# An antibody Fv against a cyanobacterial CP12 domain-containing protein

The target is a CP12 domain-containing protein from Cyanobacteriota.

Target sequence: MGWFSKPKIENELGQYLPDSDAQPCTESEEIGARNRSQAQKKCEKTAEEYGGTDAQVSPTDRAGRWDCKFKVWR

Starting Fv, numbered sequentially along each chain: VH: QVQLKESGPGILQPSQTLSLTCSFSGFSSSSFGGGISWIRQPSGKGLEWLAHIYFDDDKDYNPSLKSRLKISKDTSNNQVFLKITSVDTADTATYYCVQTRVFYWGQGTSVTVSS VL: DIVLTQSPGSLAVSLGQRATISCRASESLLFDKYNFLHWYQQKPGQPPKLLIYRASNRASGIPDRFSGSGSRTDFTLTINPVEADDVATYYCQQDPDDPDTFGAGTKLEIK

Folding the sequences together gives this model.
Amino acid sequence: MGWFSKPKIENELGQYLPDSDAQPCTESEEIGARNRSQAQKKCEKTAEEYGGTDAQVSPTDRAGRWDCKFKVWR
Amino acid sequence: QVQLKESGPGILQPSQTLSLTCSFSGFSSSSFGGGISWIRQPSGKGLEWLAHIYFDDDKDYNPSLKSRLKISKDTSNNQVFLKITSVDTADTATYYCVQTRVFYWGQGTSVTVSS
Amino acid sequence: DIVLTQSPGSLAVSLGQRATISCRASESLLFDKYNFLHWYQQKPGQPPKLLIYRASNRASGIPDRFSGSGSRTDFTLTINPVEADDVATYYCQQDPDDPDTFGAGTKLEIK
Repeated sequence: MGWFSKPKIENELGQYLPDSDAQPCTESEEIGARNRSQAQKKCEKTAEEYGGTDAQVSPTDRAGRWDCKFKVWR
Repeated sequence: QVQLKESGPGILQPSQTLSLTCSFSGFSSSSFGGGISWIRQPSGKGLEWLAHIYFDDDKDYNPSLKSRLKISKDTSNNQVFLKITSVDTADTATYYCVQTRVFYWGQGTSVTVSS
Repeated sequence: DIVLTQSPGSLAVSLGQRATISCRASESLLFDKYNFLHWYQQKPGQPPKLLIYRASNRASGIPDRFSGSGSRTDFTLTINPVEADDVATYYCQQDPDDPDTFGAGTKLEIK
């Protein structure tokens, strides 16, 4: 048995991350939704499609348009 | 110019299915966040949101009515449809279709459910 | 569901005076820096007409005598001065969460 038996670091989706020096990058995408709760759901779905986490929405000055931000490790 | 126009049966009987059509023009179906809501108002009473359909075919329903509601669209003909099953007199109202991103309301169509 | 409580249910105001209509939300409507509360005017036989969006922004074509204020749970529509054309029912609406909900309305009359 080696002196380190700890597993590699995994994200919430069971994916092994790159080496520990990988950094999160914030991705940003404008999305359309009727309200905040729907915008948040769509932003979370968009983040999942990119393998990202920490989806957050901010309203814009235009009704129905939202700024979707999430983190992707690169 | 944005226009929305509702049409429906006017009068129907309890237990029937209410079918409503919203015909629209003057705005792009490709707009993010775009879509059509249905909102109803019983005579002399307040407003109740029923359902929304996005132009990408996503759908939202009022949870208290969801089991009775079906929203759909025909984008090639600029129409949105709402069905309400098993109607009763409580469904008597003016029904509006609304483009919610720009807050445009149709003129409404009156529906009476009578015995 | 977010409950919106409007007060008063009806209001009689003399021409040229100020009308004040309150809307209280059961949960905060503030998200980021925006309050998701809208005001509508509805005259008999007509659809609702947007007056104020996001608490304080006048919709296009709405005269300056209509103003909105408030934040989080407490919101106010002010009509000053009241004109004869303002006889209508006024509704507040929230849309940050599903389902969209409306206040019960405030009927404005001229006394």

All structures and binding outcomes here are computed predictions, not measurements.

## The heavy-chain CDR1 and the CDR2 loops

Trial 1 makes the heavy-chain replacement G33R, at a glycine that just grazes target Gly32, Ala33 and Gly64. The predicted verdict is an impaired binder relative to the reference, the best design so far. The variant cannot be placed reliably on the target, perhaps because arginine needs too much room.

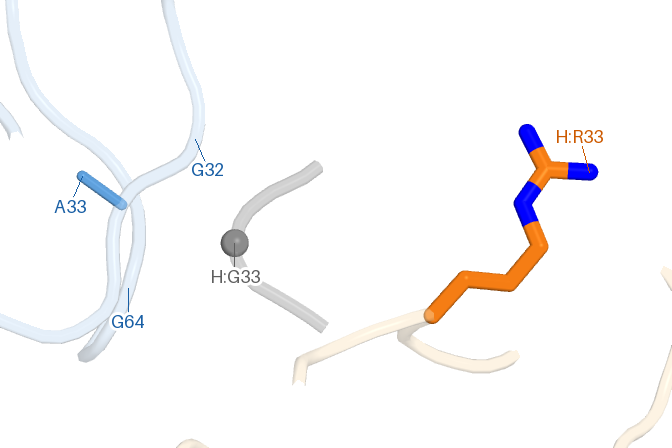
Heavy-chain G33R is overlaid on the reference near target Gly32, Ala33 and Gly64, with the old residue gray, the new orange and the target blue. Throughout, dashed lines are the polar contacts of just the one model drawn; some don't hold up in repeat predictions, and the text doesn't count them.

Trial 2, heavy-chain D60P, removes a salt bridge to target Arg34 and a hydrogen bond to target Gln38. Modelled affinity seems lower than the reference's. No clear binding mode emerges; the uncompensated loss of an acid or proline's backbone constraint could be responsible.

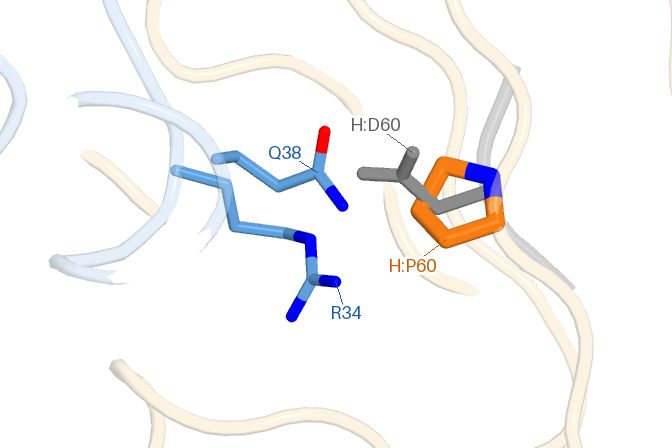
Heavy-chain D60P is overlaid on the reference beside target Arg34 and Gln38.

Trial 3 looks at light-chain R54E, where arginine hydrogen-bonds to the backbone of target Thr60. The prediction is reduced binding. The new arrangement is uncertain, but glutamate's inability to donate that bond is a plausible cause.

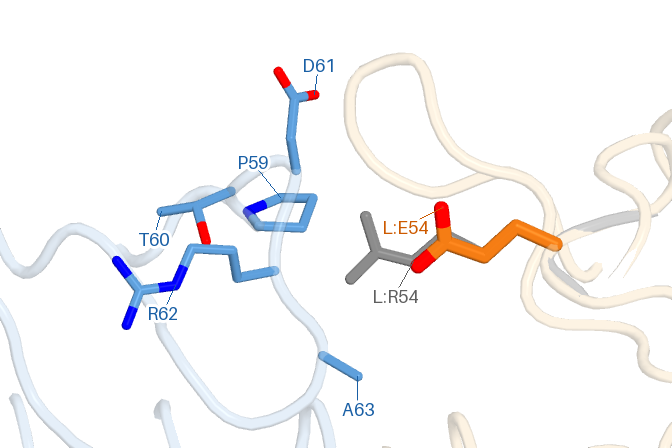
Light-chain R54E is overlaid on the reference along target Pro59 to Ala63.

Trial 4, heavy-chain G33L, returns to the glycine beside target Gly32, Ala33 and Gly64. The prediction flags a possible affinity loss, again without a dependable structure. Since charged and hydrophobic replacements both fare worse, size or backbone flexibility probably matters here.

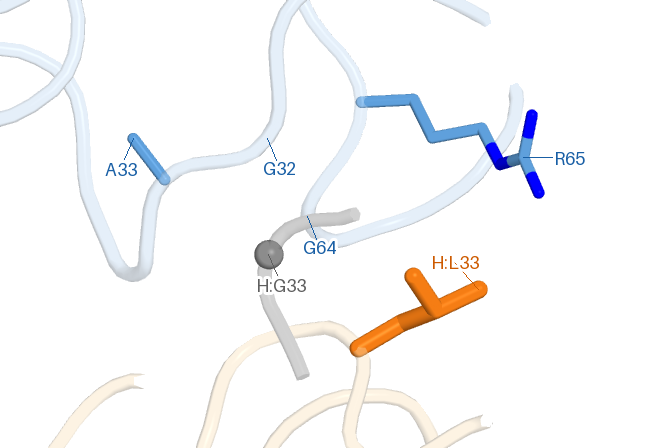
Heavy-chain G33L is overlaid on the reference near target Gly32, Ala33, Gly64 and Arg65.

## The acids around target Arg34 and Asn35

Trial 5, light-chain D100T, replaces an aspartate that forms a salt bridge with target Arg34. Predicted association is on par with the reference, which stays. Threonine makes no lasting contact, but heavy-chain Phe32 now meets target Arg65, and light-chain Phe31 meets target Val57 and Pro59. These contacts, or neighboring acids, may cover the loss.

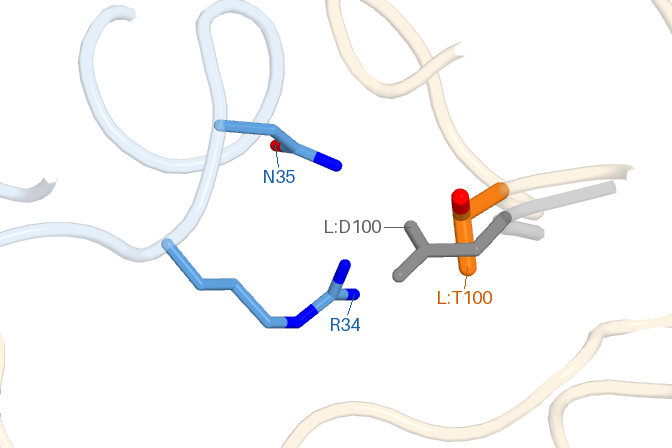
Light-chain D100T is shown with target Arg34 and Asn35.

Trial 6 combines heavy-chain D56V/D60W with light-chain D98S. Heavy-chain Asp56 has no consistent partner, whereas the other two aspartates engage target Arg34 and Gln38, and light-chain Asp98 also reaches target Asn35. The computed verdict is an impaired binder, with no well-defined complex. Stripping charge from around target Arg34 is a likely cause, though no single replacement can be blamed.

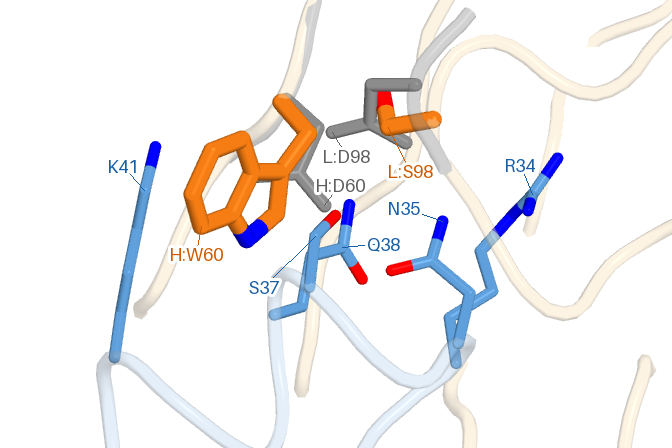
Light-chain D98S and heavy-chain D60W are shown with target Arg34, Asn35 and Gln38.

Trial 7, light-chain D95S, alters a residue whose backbone hydrogen-bonds to target Asn35. Predicted affinity appears lower, and the variant's placement is unresolved. Serine could keep a backbone bond, so that contact does not explain the result; lost negative charge near target Arg34 might.

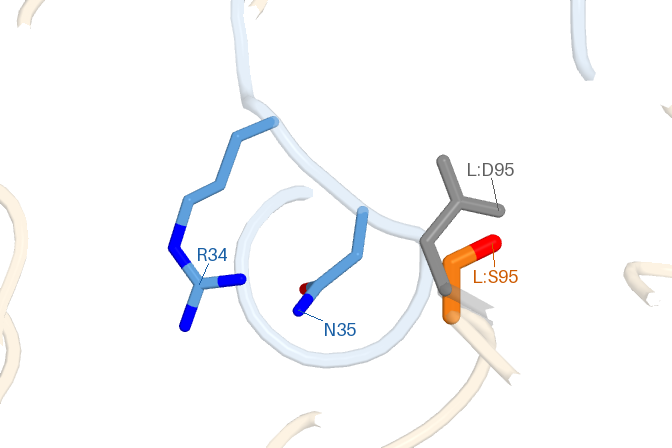
Light-chain D95S is shown beside target Arg34 and Asn35.

## The heavy-chain loops facing target Arg65 and Lys42

Trial 8 examines heavy-chain R101F, at an arginine close to target Arg62 and Arg65. The predicted call is enhanced binding, and this variant becomes the reference. Phenylalanine rests against target Ala33, Arg34, Ala63 and Gly64, while heavy-chain Phe32 gains contact with target Arg65 and light-chain Tyr34 with target Thr60. Relief of repulsion between positive charges probably contributes.

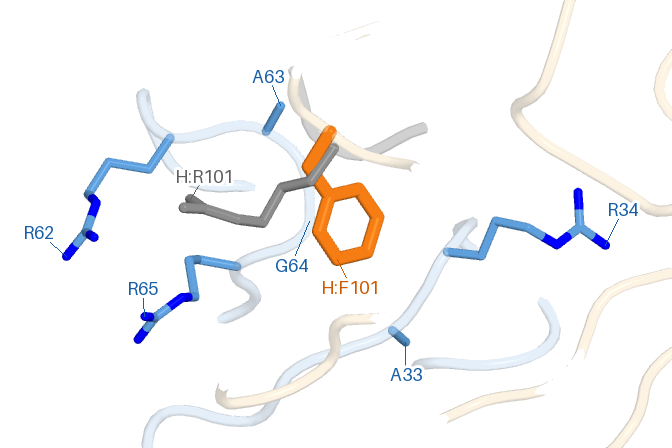
Heavy-chain R101F is shown among target Ala33, Arg34 and Arg62 to Arg65.

Trial 9, heavy-chain D58Y, replaces a salt-bridge partner of target Lys42. The prediction suggests little change in affinity, so the reference stays. Tyrosine lies against the same lysine, apparently trading charge pairing for comparable packing.

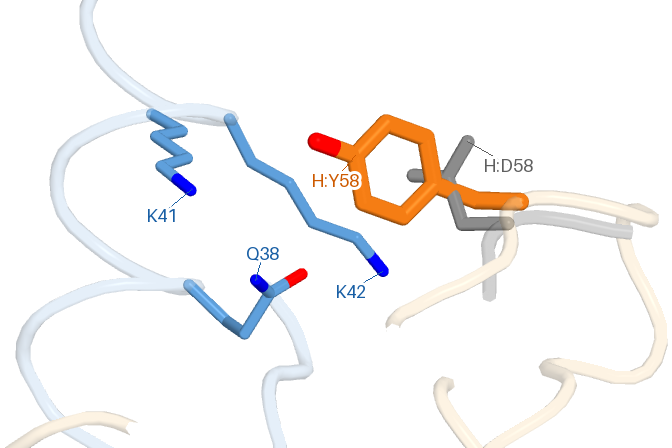
Heavy-chain D58Y is shown with target Gln38, Lys41 and Lys42.

Trial 10, heavy-chain F101E, removes the ring touching target Ala33, Arg34, Ala63 and Gly64. Computed association matches the reference, and phenylalanine is retained. Glutamate forms a salt bridge with target Arg65. That such different side chains serve equally suggests that much of the earlier gain comes from removing arginine.

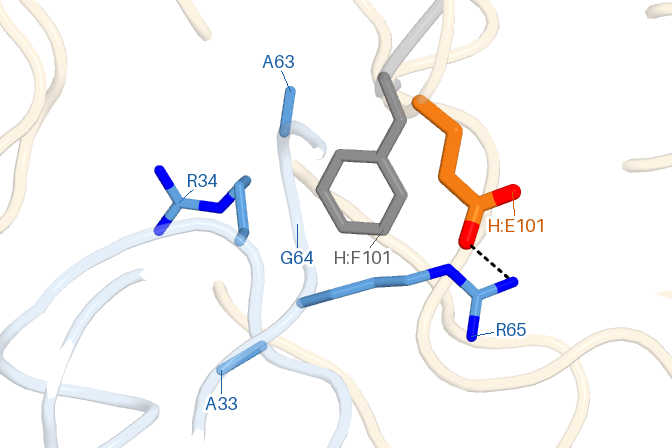
Heavy-chain F101E is shown with target Ala33, Arg34 and Ala63 to Arg65.

## The light-chain CDR1 beside target Arg36

Trial 11 is light-chain F31L, where phenylalanine touches target Arg36, Pro59 and Trp66. The predicted verdict is an improved binder, which becomes the reference. Leucine keeps the contacts with target Arg36 and Trp66, while light-chain Tyr34 loses its hydrogen bond to target Asp61. The contacts do not explain the gain, though a smaller hydrophobic group may fit more easily.

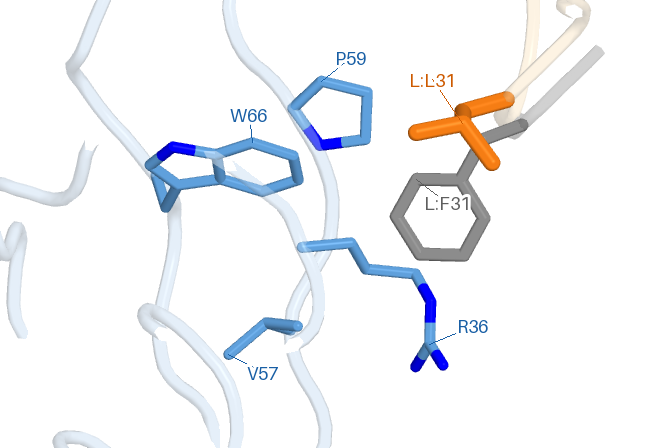
Light-chain F31L is shown with target Arg36, Val57, Pro59 and Trp66.

## The heavy chain at target Arg34 and the adjoining helix

Trial 12 makes heavy-chain H52D/D58Y/D60S. In the reference heavy chain, His52 touches target Arg34, Asp58 pairs with target Lys42, and Asp60 engages target Arg34 and Gln38. Modelled affinity seems higher, and all three replacements are carried forward.

Heavy-chain Asp52 now forms a salt bridge with target Arg34 and a hydrogen bond with target Gln38. Heavy-chain Tyr58 lies along target Gln38, Lys41 and Lys42, and heavy-chain Ser60 touches that glutamine. Hydrogen bonds also appear from heavy-chain Tyr54 to target Gln38 and from light-chain Tyr34 to target Asp61. The acid may be better placed at position 52 than at 60, but this trial cannot apportion credit.

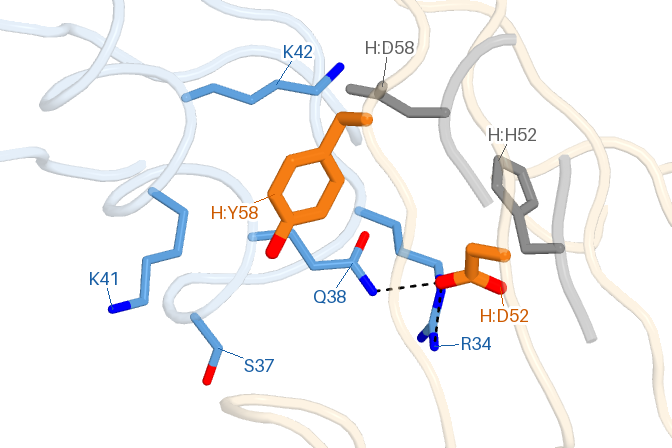
Heavy-chain H52D and D58Y are shown with target Arg34, Gln38, Lys41 and Lys42.

Trial 13 looks at heavy-chain Y58D, withdrawing the ring from target Gln38, Lys41 and Lys42. Predicted binding is essentially unchanged, so tyrosine stays. Aspartate touches target Lys42 and pairs with target Lys45, while heavy-chain Phe101 loses contact with target Arg34. Tyrosine is therefore unlikely to drive the preceding gain.

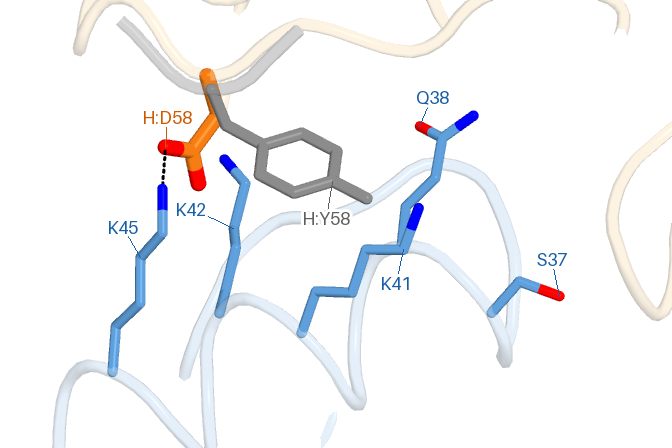
Heavy-chain Y58D is shown with target Gln38, Lys41, Lys42 and Lys45.

Trial 14, heavy-chain V102R, changes a valine with no persistent target contact. The prediction flags a possible affinity gain, and the variant becomes the reference. The new arginine lies against target Arg34, while heavy-chain Asp52 loses its packing there but keeps its salt bridge. Adjacent like charges do not readily explain a gain, although the surrounding acids may offset their repulsion.

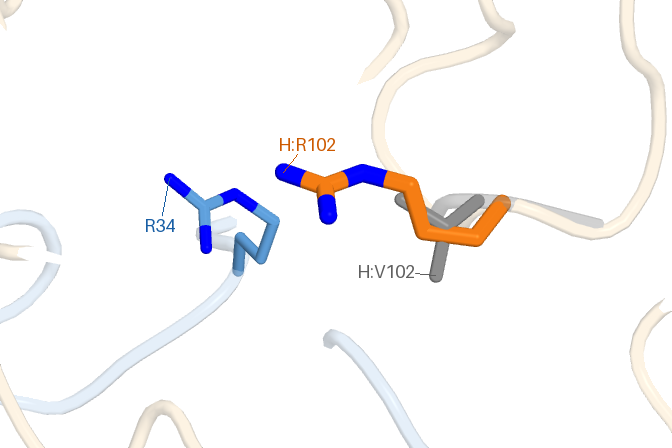
Heavy-chain V102R is shown beside target Arg34.

## Both chains around target Arg34 and Arg36

Trial 15, light-chain L31N, replaces the leucine resting on target Arg36. Predicted association is disfavored relative to the reference. Asparagine only brushes target Arg36 and Pro59, and light-chain Asp97 shifts its packing from target Arg36 to Ser37. Heavy-chain Phe32 and Thr100 lose contact with target Gly32 and Arg34, respectively. Asparagine resembles leucine in size, so polarity is the likely problem.

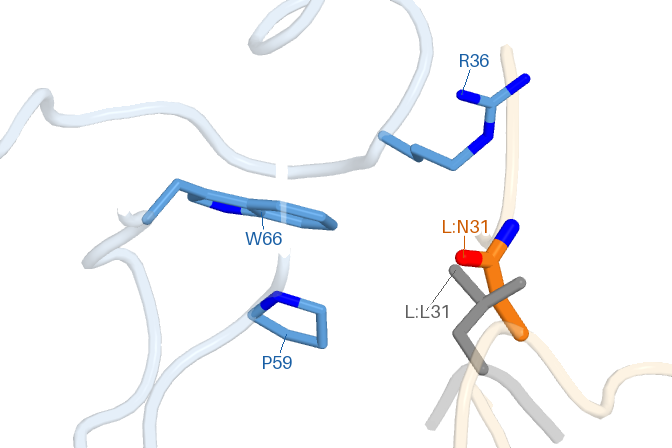
Light-chain L31N is shown with target Arg36, Pro59 and Trp66.

Trial 16, heavy-chain D52H, removes the aspartate bonded to target Arg34 and Gln38. The computed verdict is a severely impaired binder. Histidine merely touches target Arg34, and heavy-chain Arg102 loses its packing there, although heavy-chain Ser60 gains a hydrogen bond to target Gln38. Neither heavy-chain position 52 nor 60 now supplies an acid, which probably explains the large loss.

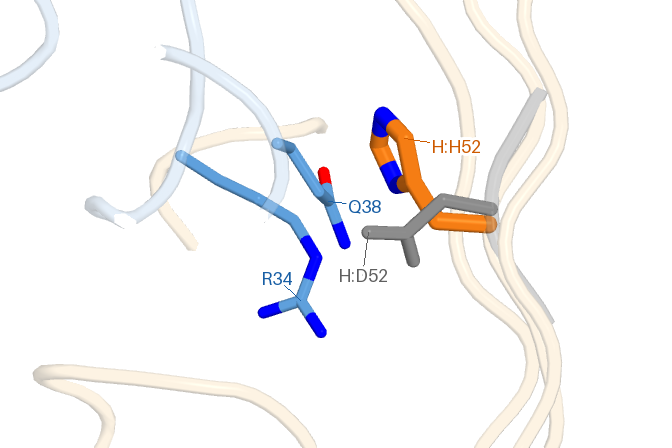
Heavy-chain D52H is shown with target Arg34 and Gln38.

Trial 17 joins heavy-chain D52H/Y58D with light-chain P96L. Beforehand, the aspartate engages target Arg34 and Gln38, the tyrosine covers target Gln38, Lys41 and Lys42, and the proline shares a backbone hydrogen bond with target Arg36. Predicted affinity appears far lower, and the reference stands.

Leucine keeps the backbone bond and adds packing against target Arg36. Among other shifts in the heavy chain, His52 only touches target Arg34, Asp58 scarcely reaches target Lys42, and Tyr54 loses its hydrogen bond to target Gln38. D52H could account for the loss by itself, leaving the effect of P96L unknown.

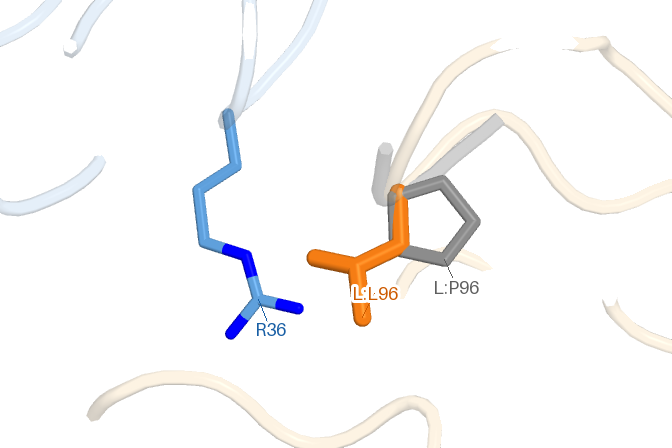
Light-chain P96L is shown beside target Arg36.

## The whole interface

The best design is that of trial 14, carrying heavy-chain H52D/D58Y/D60S/R101F/V102R and light-chain F31L. It is predicted to bind far better than the start, with a confidently modelled interface.

Final sequence: VH: QVQLKESGPGILQPSQTLSLTCSFSGFSSSSFGGGISWIRQPSGKGLEWLADIYFDDYKSYNPSLKSRLKISKDTSNNQVFLKITSVDTADTATYYCVQTFRFYWGQGTSVTVSS VL: DIVLTQSPGSLAVSLGQRATISCRASESLLLDKYNFLHWYQQKPGQPPKLLIYRASNRASGIPDRFSGSGSRTDFTLTINPVEADDVATYYCQQDPDDPDTFGAGTKLEIK

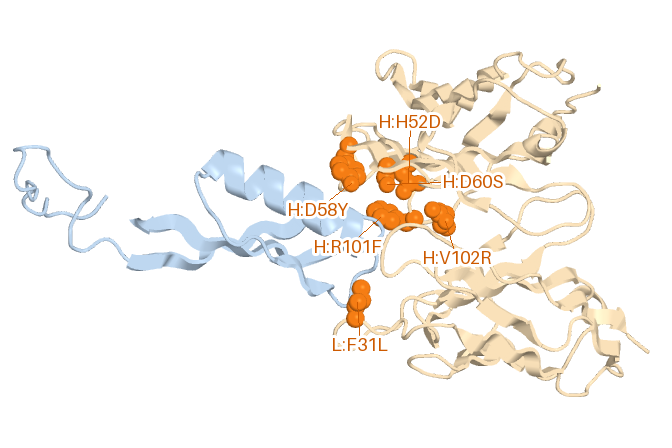
The final complex shows the target in pale blue and the binder in pale orange, with side chains that differ from the start as orange spheres.

The predictions favor an acidic pocket for target Arg34, built from heavy-chain Asp52 and light-chain Asp95, Asp98 and Asp100. Heavy-chain Asp52 has the strongest support, while light-chain Asp100 can give way to threonine in the starting design. Heavy-chain Arg102 is favored over valine beside this pocket, for unclear reasons.

Around the pocket, the predictions favor leucine over phenylalanine or asparagine at light-chain position 31. Heavy-chain position 101 suits phenylalanine or glutamate, and heavy-chain position 58 accepts tyrosine or aspartate against the target's lysines. The predictions argue against bulk at heavy-chain Gly33, positive charge at heavy-chain position 101, charge reversal at light-chain Arg54, and leaving both heavy-chain positions 52 and 60 without an acid.